Scientist: How does this antibody Fv sit on its target, a DUF2285 domain-containing protein from Paracoccus?

Target: MQRLPLIENREPAMAREFQDQPPAGDEPTSYDKEQLTLYLRLLDADRDGAGWQEAFEIIFGIDPSEHPERAEKVFTSHLDRAKWLASSGYLELLIAGRG

Starting design: VH: QVQLPESGPRLVKPSETLSLTCSVSGESVDYHGVIWTWIRQHPGKGLEWIGNIFFSGKTHYSPSLKTRLTISIDTSKNQFYLRLNSATAADTAVYYCARETLDYSDNIVPPIGMPVWGQGTTVTVSS VL: DIVMTQSPLSLPVTPGEPASISCRSSQSLLDDNGITLLDWYLQKPGQSPQLLIYLASNRASGVPDRFSGSGSGTYFTLKISRVEAEDVGVYYCMQSLQYPDTFGQGTKVEIK

Backbone model:
Amino acid sequence: MQRLPLIENREPAMAREFQDQPPAGDEPTSYDKEQLTLYLRLLDADRDGAGWQEAFEIIFGIDPSEHPERAEKVFTSHLDRAKWLASSGYLELLIAGRG
Amino acid sequence: QVQLPESGPRLVKPSETLSLTCSVSGESVDYHGVIWTWIRQHPGKGLEWIGNIFFSGKTHYSPSLKTRLTISIDTSKNQFYLRLNSATAADTAVYYCARETLDYSDNIVPPIGMPVWGQGTTVTVSS
Amino acid sequence: DIVMTQSPLSLPVTPGEPASISCRSSQSLLDDNGITLLDWYLQKPGQSPQLLIYLASNRASGVPDRFSGSGSGTYFTLKISRVEAEDVGVYYCMQSLQYPDTFGQGTKVEIK
């Protein structure tokens, strides 16, 4: 994603304290709320056709070549979760004042 | 730079449908985490939020207009729309489209208001 | 609906002097994450509204530092430390904690 907030001098937040895969379930979790920026950035990267390695490094802040099999599993599981949140209508509920 | 020109008929007859278009340039209308909003301003009065639509197509409407109001997106044209059925003179106003921005520098992604507005379009509902 | 009440509704000012506008909400605008969902807009004569302050106290991009916002809970203040001629217009507070979003009635600031 190369889309930035309209607020000067601010960078998108880097992913923090992420798990190898999001907790499973049929409802949004506290993990999902904490990782909302990550999910939105993953969805935009996927929409733009970005390669997963480049998107992973930008979004997660980690060189995927250090542990490439783990990095791909992290990327894919989080993207799958983000797509589910978006298609289910849950994503909007995680935004303050918009739930 | 994101720009949001509004367009549509300036004169609408009572009982007809008020239809407006917001053309989005400089950004995709289906960018994730954006919220597209319609605001109106009656002559000599303040601002009134009338509704929004998320990139997903989910909408929220002012309760006073909910039964007559439809907001929609067309991603192929990069536009979003306002449709207000059964117009009356009370719907005479300047109509603005606006972009609500989310703060990606915060992992909670809070909304930070509407930093981008269209220029406004005046609609008169009169015989 | 959350009712937003501004005071004063009309504010004549002398250039170079400070100005203060208040906004009260009918309930707290603090959400569960500690975020205060209160914004300020200025509508200059003949123009669209422009964002001044978001989340009670943060200046939007390009907004001069003479503008500041403060407050919490149900009472909020916009201050202009030294009013300039280009600051005339109608100022609105707005809440986005709860649908429908609602604006205050507006405060018209004009040069004396």
């Amino acid at each position: 994603m190369q889309r930035l907030p309209l607020i000067e001098n601010r960078e998108p937040a880097m992913a923090r304290e992420f798990q190898d895969q999001p907790p499973a379930g049929d409802e949004p979790t506290s993990y999902d709320k904490e990782q909302l920026t990550l999910y939105l950035r993953l969805l935009d990267a996927d929409r733009d056709g970005a390669g997963w390695q480049e998107a992973f490094e930008i979004i997660f802040g980690i060189d995927p070549s250090e542990h490439p099999e783990r990095a791909e599993k992290v990327f894919t599981s989080h993207l799958d979760r983000a797509k589910w949140l978006a298609s289910s209508g849950y994503l909007e509920l995680l935004i303050a004042g918009r739930g | 730079q994101v720009q949001l020109p509004e367009s549509g008929p300036r004169l609408v007859k009572p009982s007809e449908t008020l239809s407006l278009t917001c053309s989005v340039s400089g950004e995709s209308v289906d960018y994730h985490g954006v919220i597209w909003t319609w605001i109106r301003q009656h002559p000599g009065k303040g601002l009134e939020w009338i509704g929004n639509i998320f990139f997903s197509g989910k909408t929220h409407y002012s309760p006073s207009l909910k039964t007559r109001l439809t907001i929609s997106i067309d991603t192929s044209k990069n536009q979003f729309y306002l449709r207000l059925n059964s117009a009356t003179a009370a719907d005479t106003a300047v109509y603005y489209c606006a972009r609500e921005t989310l703060d990606y520098s915060d992992n909670i992604v809070p909304p930070i208001g509407m930093p981008v507005w269209g220029q406004g379009t005046t609609v008169t509902v009169s015989s | 609906d959350i009712v937003m009440t501004q005071s004063p509704l009309s504010l004549p000012v002398t250039p170079g002097e400070p100005a203060s506008i208040s906004c009260r909400s009918s309930q707290s605008l603090l959400d569960d994450n500690g975020i205060t969902l209160l914004d300020w807009y200025l509508q200059k004569p003949g123009q669209s509204p422009q964002l001044l302050i978001y989340l009670a106290s943060n200046r939007a991009s390009g907004v001069p530092d003479r503008f500041s916002g403060s407050g919490s809970g149900t009472y909020f203040t916009l201050k202009i430390s030294r009013v300039e001629a280009e600051d005339v217009g109608v100022y609105y507070c707005m809440q986005s904690l709860q649908y429908p979003d609602t604006f205050g009635q507006g405060t018209k600031v004009e040069i004396k």

Colleague: Nothing here is measured in a lab; structures and effects alike are computed predictions. Numbering runs sequentially along each chain.

Heavy-chain CDR1 meets target Asp44 and Arg47, CDR2 covers target Leu91 and Glu92, and CDR3 lies along the target helix carrying Leu36, Thr37 and Leu40. Heavy-chain Glu100 and light-chain Asp101 form salt bridges with target Arg98.

Scientist: What does a round with heavy-chain Pro110Thr and light-chain Leu37Phe do?

Colleague: Predicted affinity increases, making this the current lead. Light-chain Phe37 rests against target Ala96 and Gly97, which leucine only grazed. Heavy-chain Thr110 brushes target Ala96, and neighboring heavy-chain Val109 gains a backbone hydrogen bond to it. Removing proline may let the loop settle, though neither mutation is isolated.

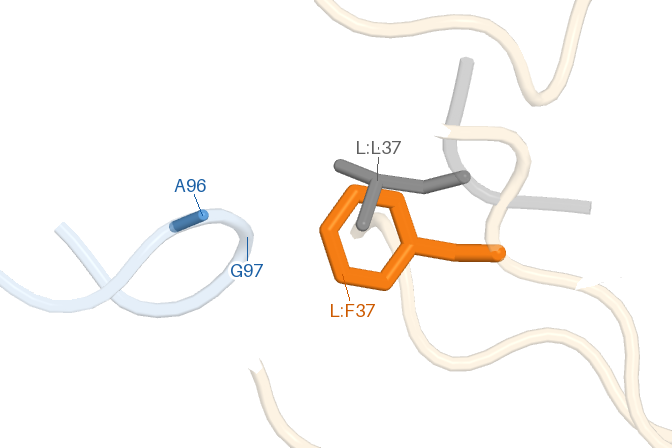
Light-chain Leu37Phe beside target Ala96 and Gly97, with the old side chain gray, the new orange and the target blue. Here and below, any dashes link polar atoms that lie close in one sampled model; the text follows the consensus of the predictions, so the two can differ.

Scientist: What about heavy-chain Thr110Pro with Ile112Thr?

Colleague: The calculation disfavors them, so the lead stays. Heavy-chain position 110 still skims target Ala96, and 112 still lacks a steady partner. Heavy-chain Tyr104 loses target Asp44, suggesting an indirect effect through loop shape.

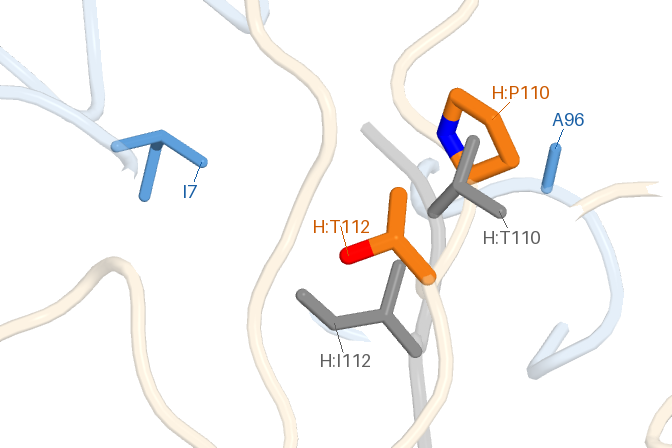
Heavy-chain Thr110Pro and Ile112Thr with target Ile7 and Ala96.

Scientist: And heavy-chain His32Phe with Glu100Pro?

Colleague: Predicted affinity decreases sharply, and both are dropped. The histidine lay against target Leu43, and the glutamate paired with target Arg98. Proline removes that charge and constrains the backbone, but no reliable pose emerges to show the cause.

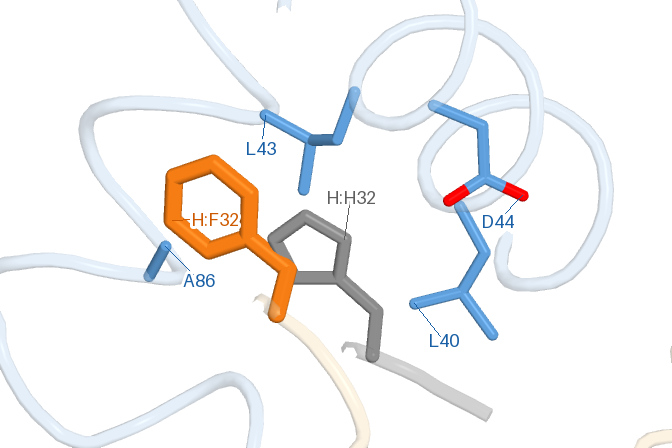
Heavy-chain His32Phe with target Leu40, Leu43, Asp44 and Ala86.

Scientist: How do heavy-chain Tyr104Lys and light-chain Phe37Met fare?

Colleague: They are expected to reduce affinity and are not kept. Methionine preserves the contacts with target Ala96 and Gly97. Lysine reaches target Leu40 and forms a salt bridge with Asp44, but loses tyrosine's contacts with target Leu6, Thr37 and Arg41. A charge pair may not replace a broad ring here.

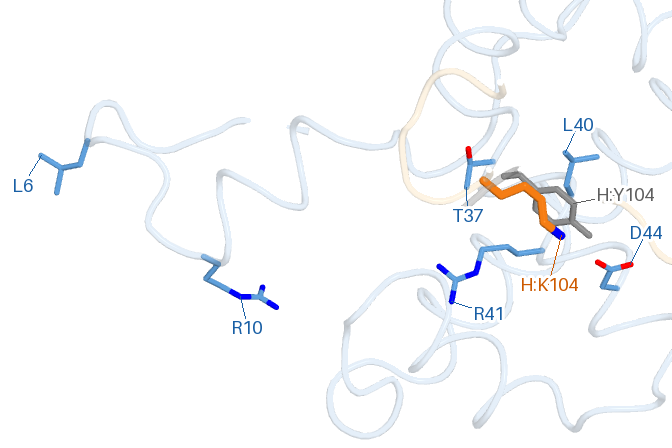
Heavy-chain Tyr104Lys among target Leu6, Thr37, Leu40, Arg41 and Asp44.

Scientist: What of light-chain Asn33Gln and Phe37Asp?

Colleague: Predicted affinity is about unchanged, and the lead stands. Both positions lose touch with the target around Ala96. The pose shifts, and heavy-chain Tyr31 gains a hydrogen bond to target Asp44, perhaps compensating. The light-chain ring therefore seems dispensable.

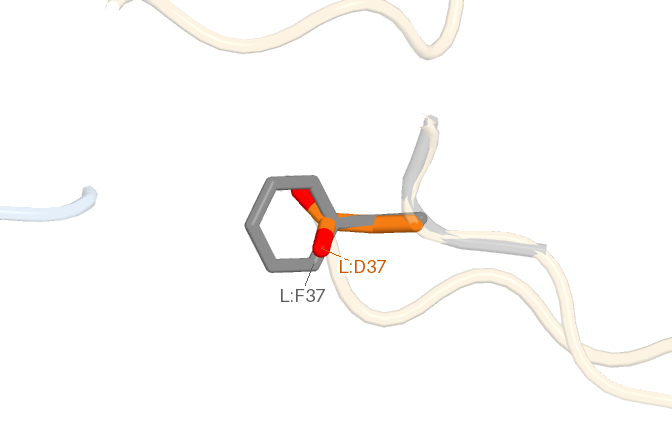
Light-chain Phe37Asp, with the old binder laid onto the new pose and no target residue close enough to draw.

Scientist: And heavy-chain Phe54Asp with light-chain Tyr99Arg?

Colleague: That pair is disfavored by the calculation and set aside. Phenylalanine covered target Glu92 and Ile95, whereas aspartate puts a negative charge beside that glutamate, probably repelling it. Arginine gives up tyrosine's contact with target Arg98, and the pose moves.

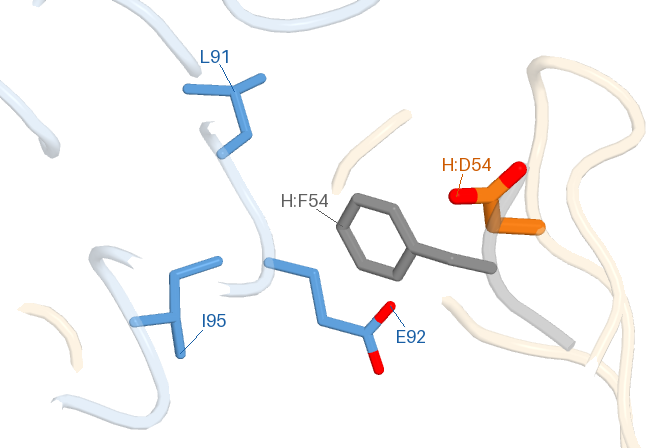
Heavy-chain Phe54Asp near target Leu91, Glu92 and Ile95.

Scientist: What happens with heavy-chain Pro111Leu and light-chain Asp101Gln?

Colleague: The calculation is roughly neutral, so neither is adopted. Leucine meets target Arg98, where proline met target Ile95. In the shifted pose, target Arg98 loses its salt bridges to light-chain position 101 and heavy-chain Glu100. New hydrogen bonds to target Arg41 and Asp44 may offset that.

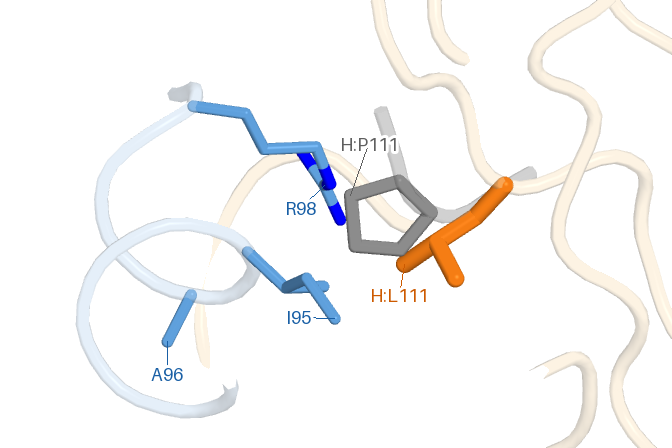
Heavy-chain Pro111Leu with target Ile95, Ala96 and Arg98.

Scientist: How about heavy-chain Lys58Arg with Ile112Thr?

Colleague: They are expected to enhance affinity, and both enter the current lead. Lysine simply leaned on target Glu92. Arginine forms a salt bridge with it, touches target Leu93 and hydrogen-bonds to the target's Gly89 backbone. Its broad, charged tip plausibly drives the gain, since heavy-chain Thr112 has no steady contact, but the two are not separated.

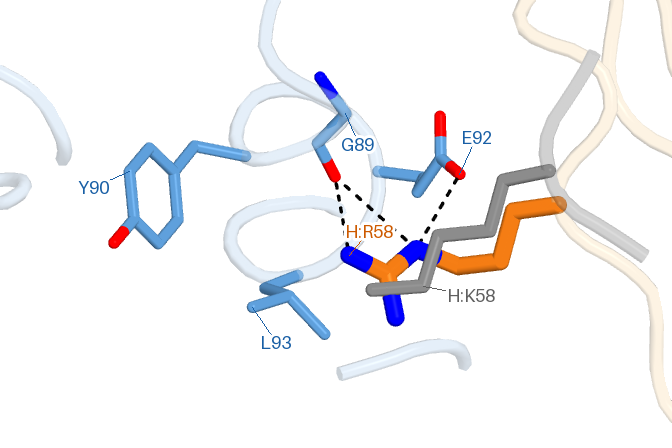
Heavy-chain Lys58Arg with target Gly89, Tyr90, Glu92 and Leu93.

Scientist: And a round with heavy-chain Phe54Pro and light-chain Tyr99Phe?

Colleague: Predicted affinity decreases, leaving the lead as it is. The light-chain ring still meets target Arg98, but proline loses that residue and scarcely reaches target Glu92. The pose shifts, and heavy-chain Arg58 loses its bond to target Gly89. The missing heavy-chain ring is the likelier cause.

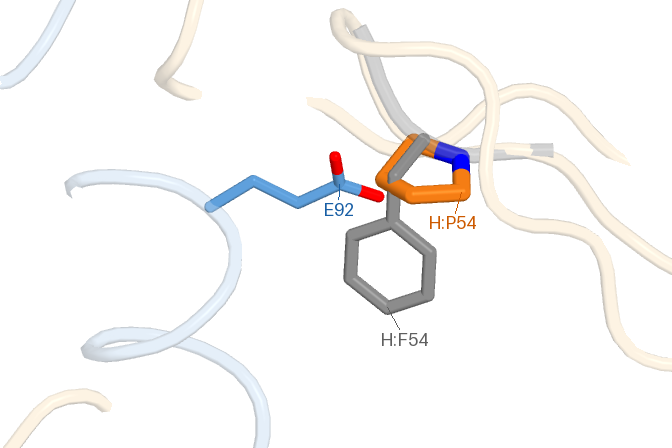
Heavy-chain Phe54Pro near target Glu92, with the old binder laid onto the new pose.

Scientist: What do light-chain Leu97Lys and Asp101Glu do?

Colleague: Modelled affinity holds about level, and neither is carried forward. Lysine, like leucine, only grazes target Gly97, while glutamate preserves the salt bridge to target Arg98.

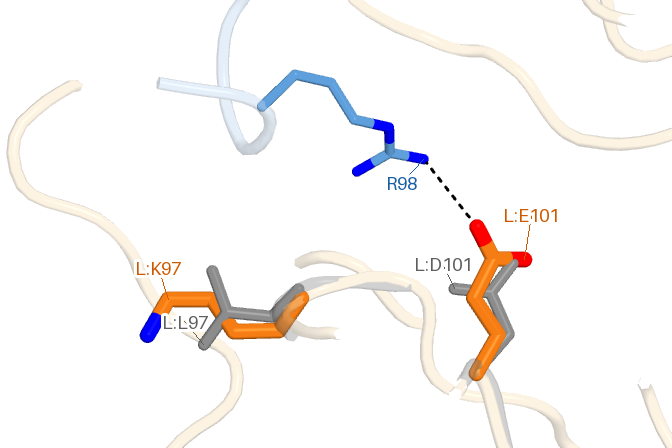
Light-chain Asp101Glu and Leu97Lys near target Arg98, with the old binder laid onto the new pose.

Scientist: And heavy-chain Val29Ile with Val109Ile?

Colleague: The calculation favors them, giving a new current lead. Heavy-chain Ile109 keeps valine's contacts with target Leu36, Leu40 and Ile95 and its backbone bond to Ala96, while trading target Thr37 for Leu91. The extra carbon may fill this hydrophobic patch better. Heavy-chain position 29 has no steady contact either way, though it could contribute indirectly.

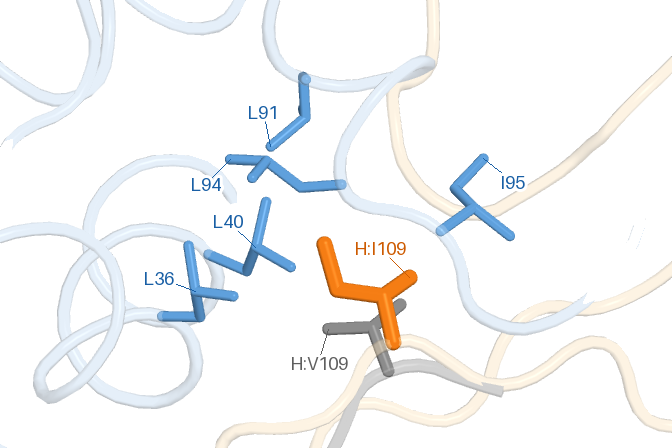
Heavy-chain Val109Ile among target Leu36, Leu40, Leu91 and Ile95, with the old binder laid onto the new pose.

Scientist: What about heavy-chain Ser28Lys and Ser105Thr?

Colleague: They are expected to reduce affinity greatly and are discarded. Heavy-chain position 28 loses its backbone hydrogen bond to target Arg47, perhaps because lysine brings a like charge. Position 105 remains marginal, while nearby heavy-chain Asp103 loses target Leu6 and Ile7. Either mutation could be responsible.

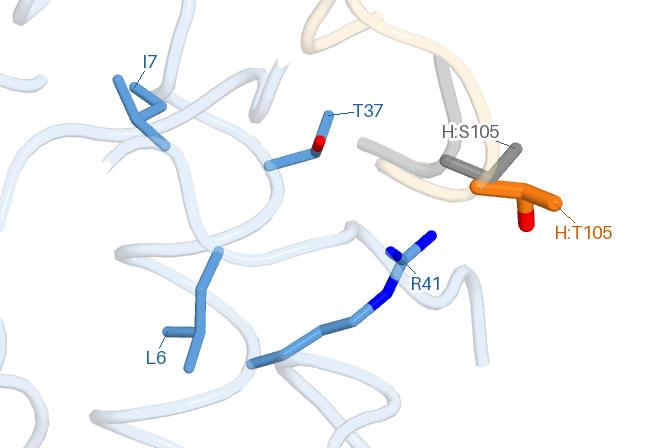
Heavy-chain Ser105Thr with target Leu6, Ile7, Thr37 and Arg41.

Scientist: How do heavy-chain Tyr31Glu and Asp103Asn compare with the lead?

Colleague: Predicted affinity decreases steeply, so the lead holds. Tyrosine lay against target Arg47, and aspartate against target Leu6 and Ile7. The new pose is too uncertain to explain the drop.

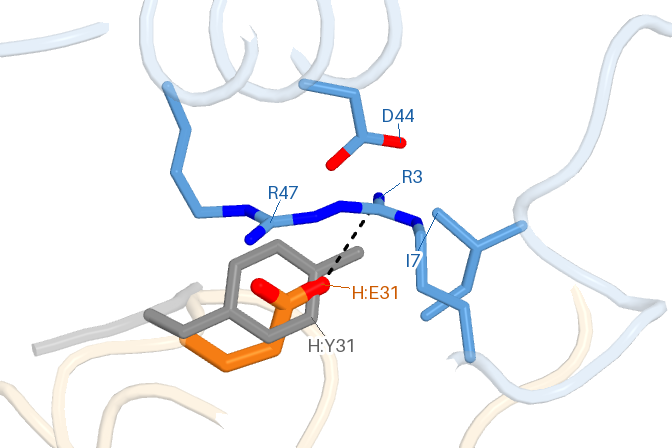
Heavy-chain Tyr31Glu with target Arg3, Ile7, Asp44 and Arg47.

Scientist: And heavy-chain Phe54Met with Asp106Glu?

Colleague: This round is disfavored by the calculation and not retained. Methionine still covers target Glu92 and Ile95, and glutamate keeps the backbone bond to target Thr37, so the direct contacts explain little. Elsewhere, heavy-chain CDR3 loses contacts with target Leu6 and Ile7.

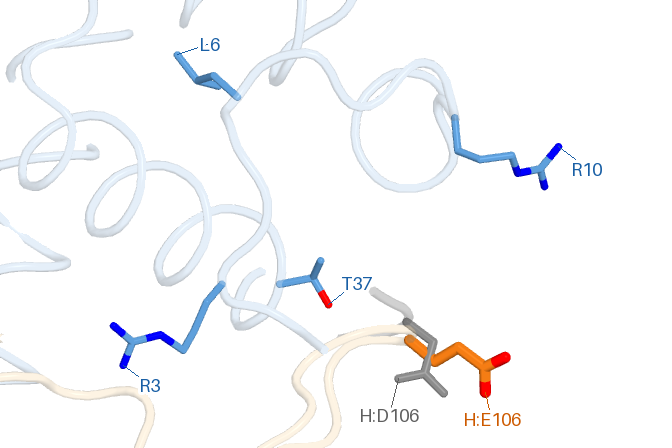
Heavy-chain Asp106Glu with target Arg3, Leu6, Arg10 and Thr37.

Scientist: What of heavy-chain Asp103Val and Ile108Tyr?

Colleague: The calculation strongly disfavors them, and neither is kept. Aspartate touched target Leu6 and Ile7, while isoleucine just brushed target Ala96. No trustworthy pose results. Both rounds replacing heavy-chain Asp103 end this way, hinting that it matters, although each includes another mutation.

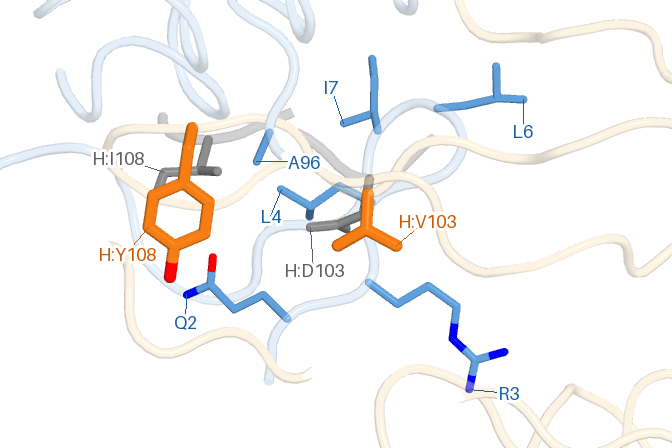
Heavy-chain Asp103Val and Ile108Tyr with target Leu6, Ile7 and Ala96.

Scientist: Which design comes out best overall?

Colleague: The current lead, whose predicted affinity is far above the start's and whose interface is confidently modelled. It carries heavy-chain Val29Ile, Lys58Arg, Val109Ile, Pro110Thr and Ile112Thr, plus light-chain Leu37Phe.

Final design: VH: QVQLPESGPRLVKPSETLSLTCSVSGESIDYHGVIWTWIRQHPGKGLEWIGNIFFSGRTHYSPSLKTRLTISIDTSKNQFYLRLNSATAADTAVYYCARETLDYSDNIITPTGMPVWGQGTTVTVSS VL: DIVMTQSPLSLPVTPGEPASISCRSSQSLLDDNGITFLDWYLQKPGQSPQLLIYLASNRASGVPDRFSGSGSGTYFTLKISRVEAEDVGVYYCMQSLQYPDTFGQGTKVEIK

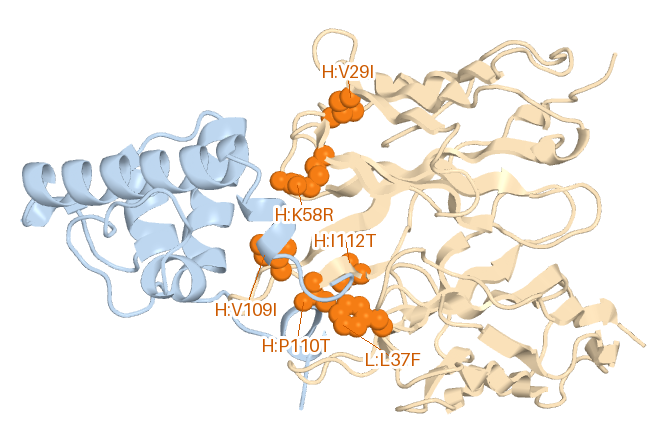
The final complex, with the target pale blue, the binder pale orange and side chains that differ from the start as orange spheres.

Scientist: So what does this target want from a binder?

Colleague: With mutations made in pairs, individual preferences are inferences. On the heavy chain, the predictions favor isoleucine at 109 for the target's Leu36, Leu40, Leu91 and Ile95 patch, and tyrosine at 104 to cover target Leu40 and hydrogen-bond to Asp44, alongside heavy-chain His32. Around target Glu92, they favor heavy-chain Phe54's ring and Arg58's positive charge. Heavy-chain Glu100 and light-chain Asp101 complement target Arg98, although a shifted pose can do without those salt bridges, and light-chain position 37 also seems tolerant.

The predictions also favor keeping heavy-chain Asp103 and Thr110. They argue against aspartate, proline or even methionine at heavy-chain 54, lysine at heavy-chain 28 or 104, and proline at heavy-chain 100 or 110.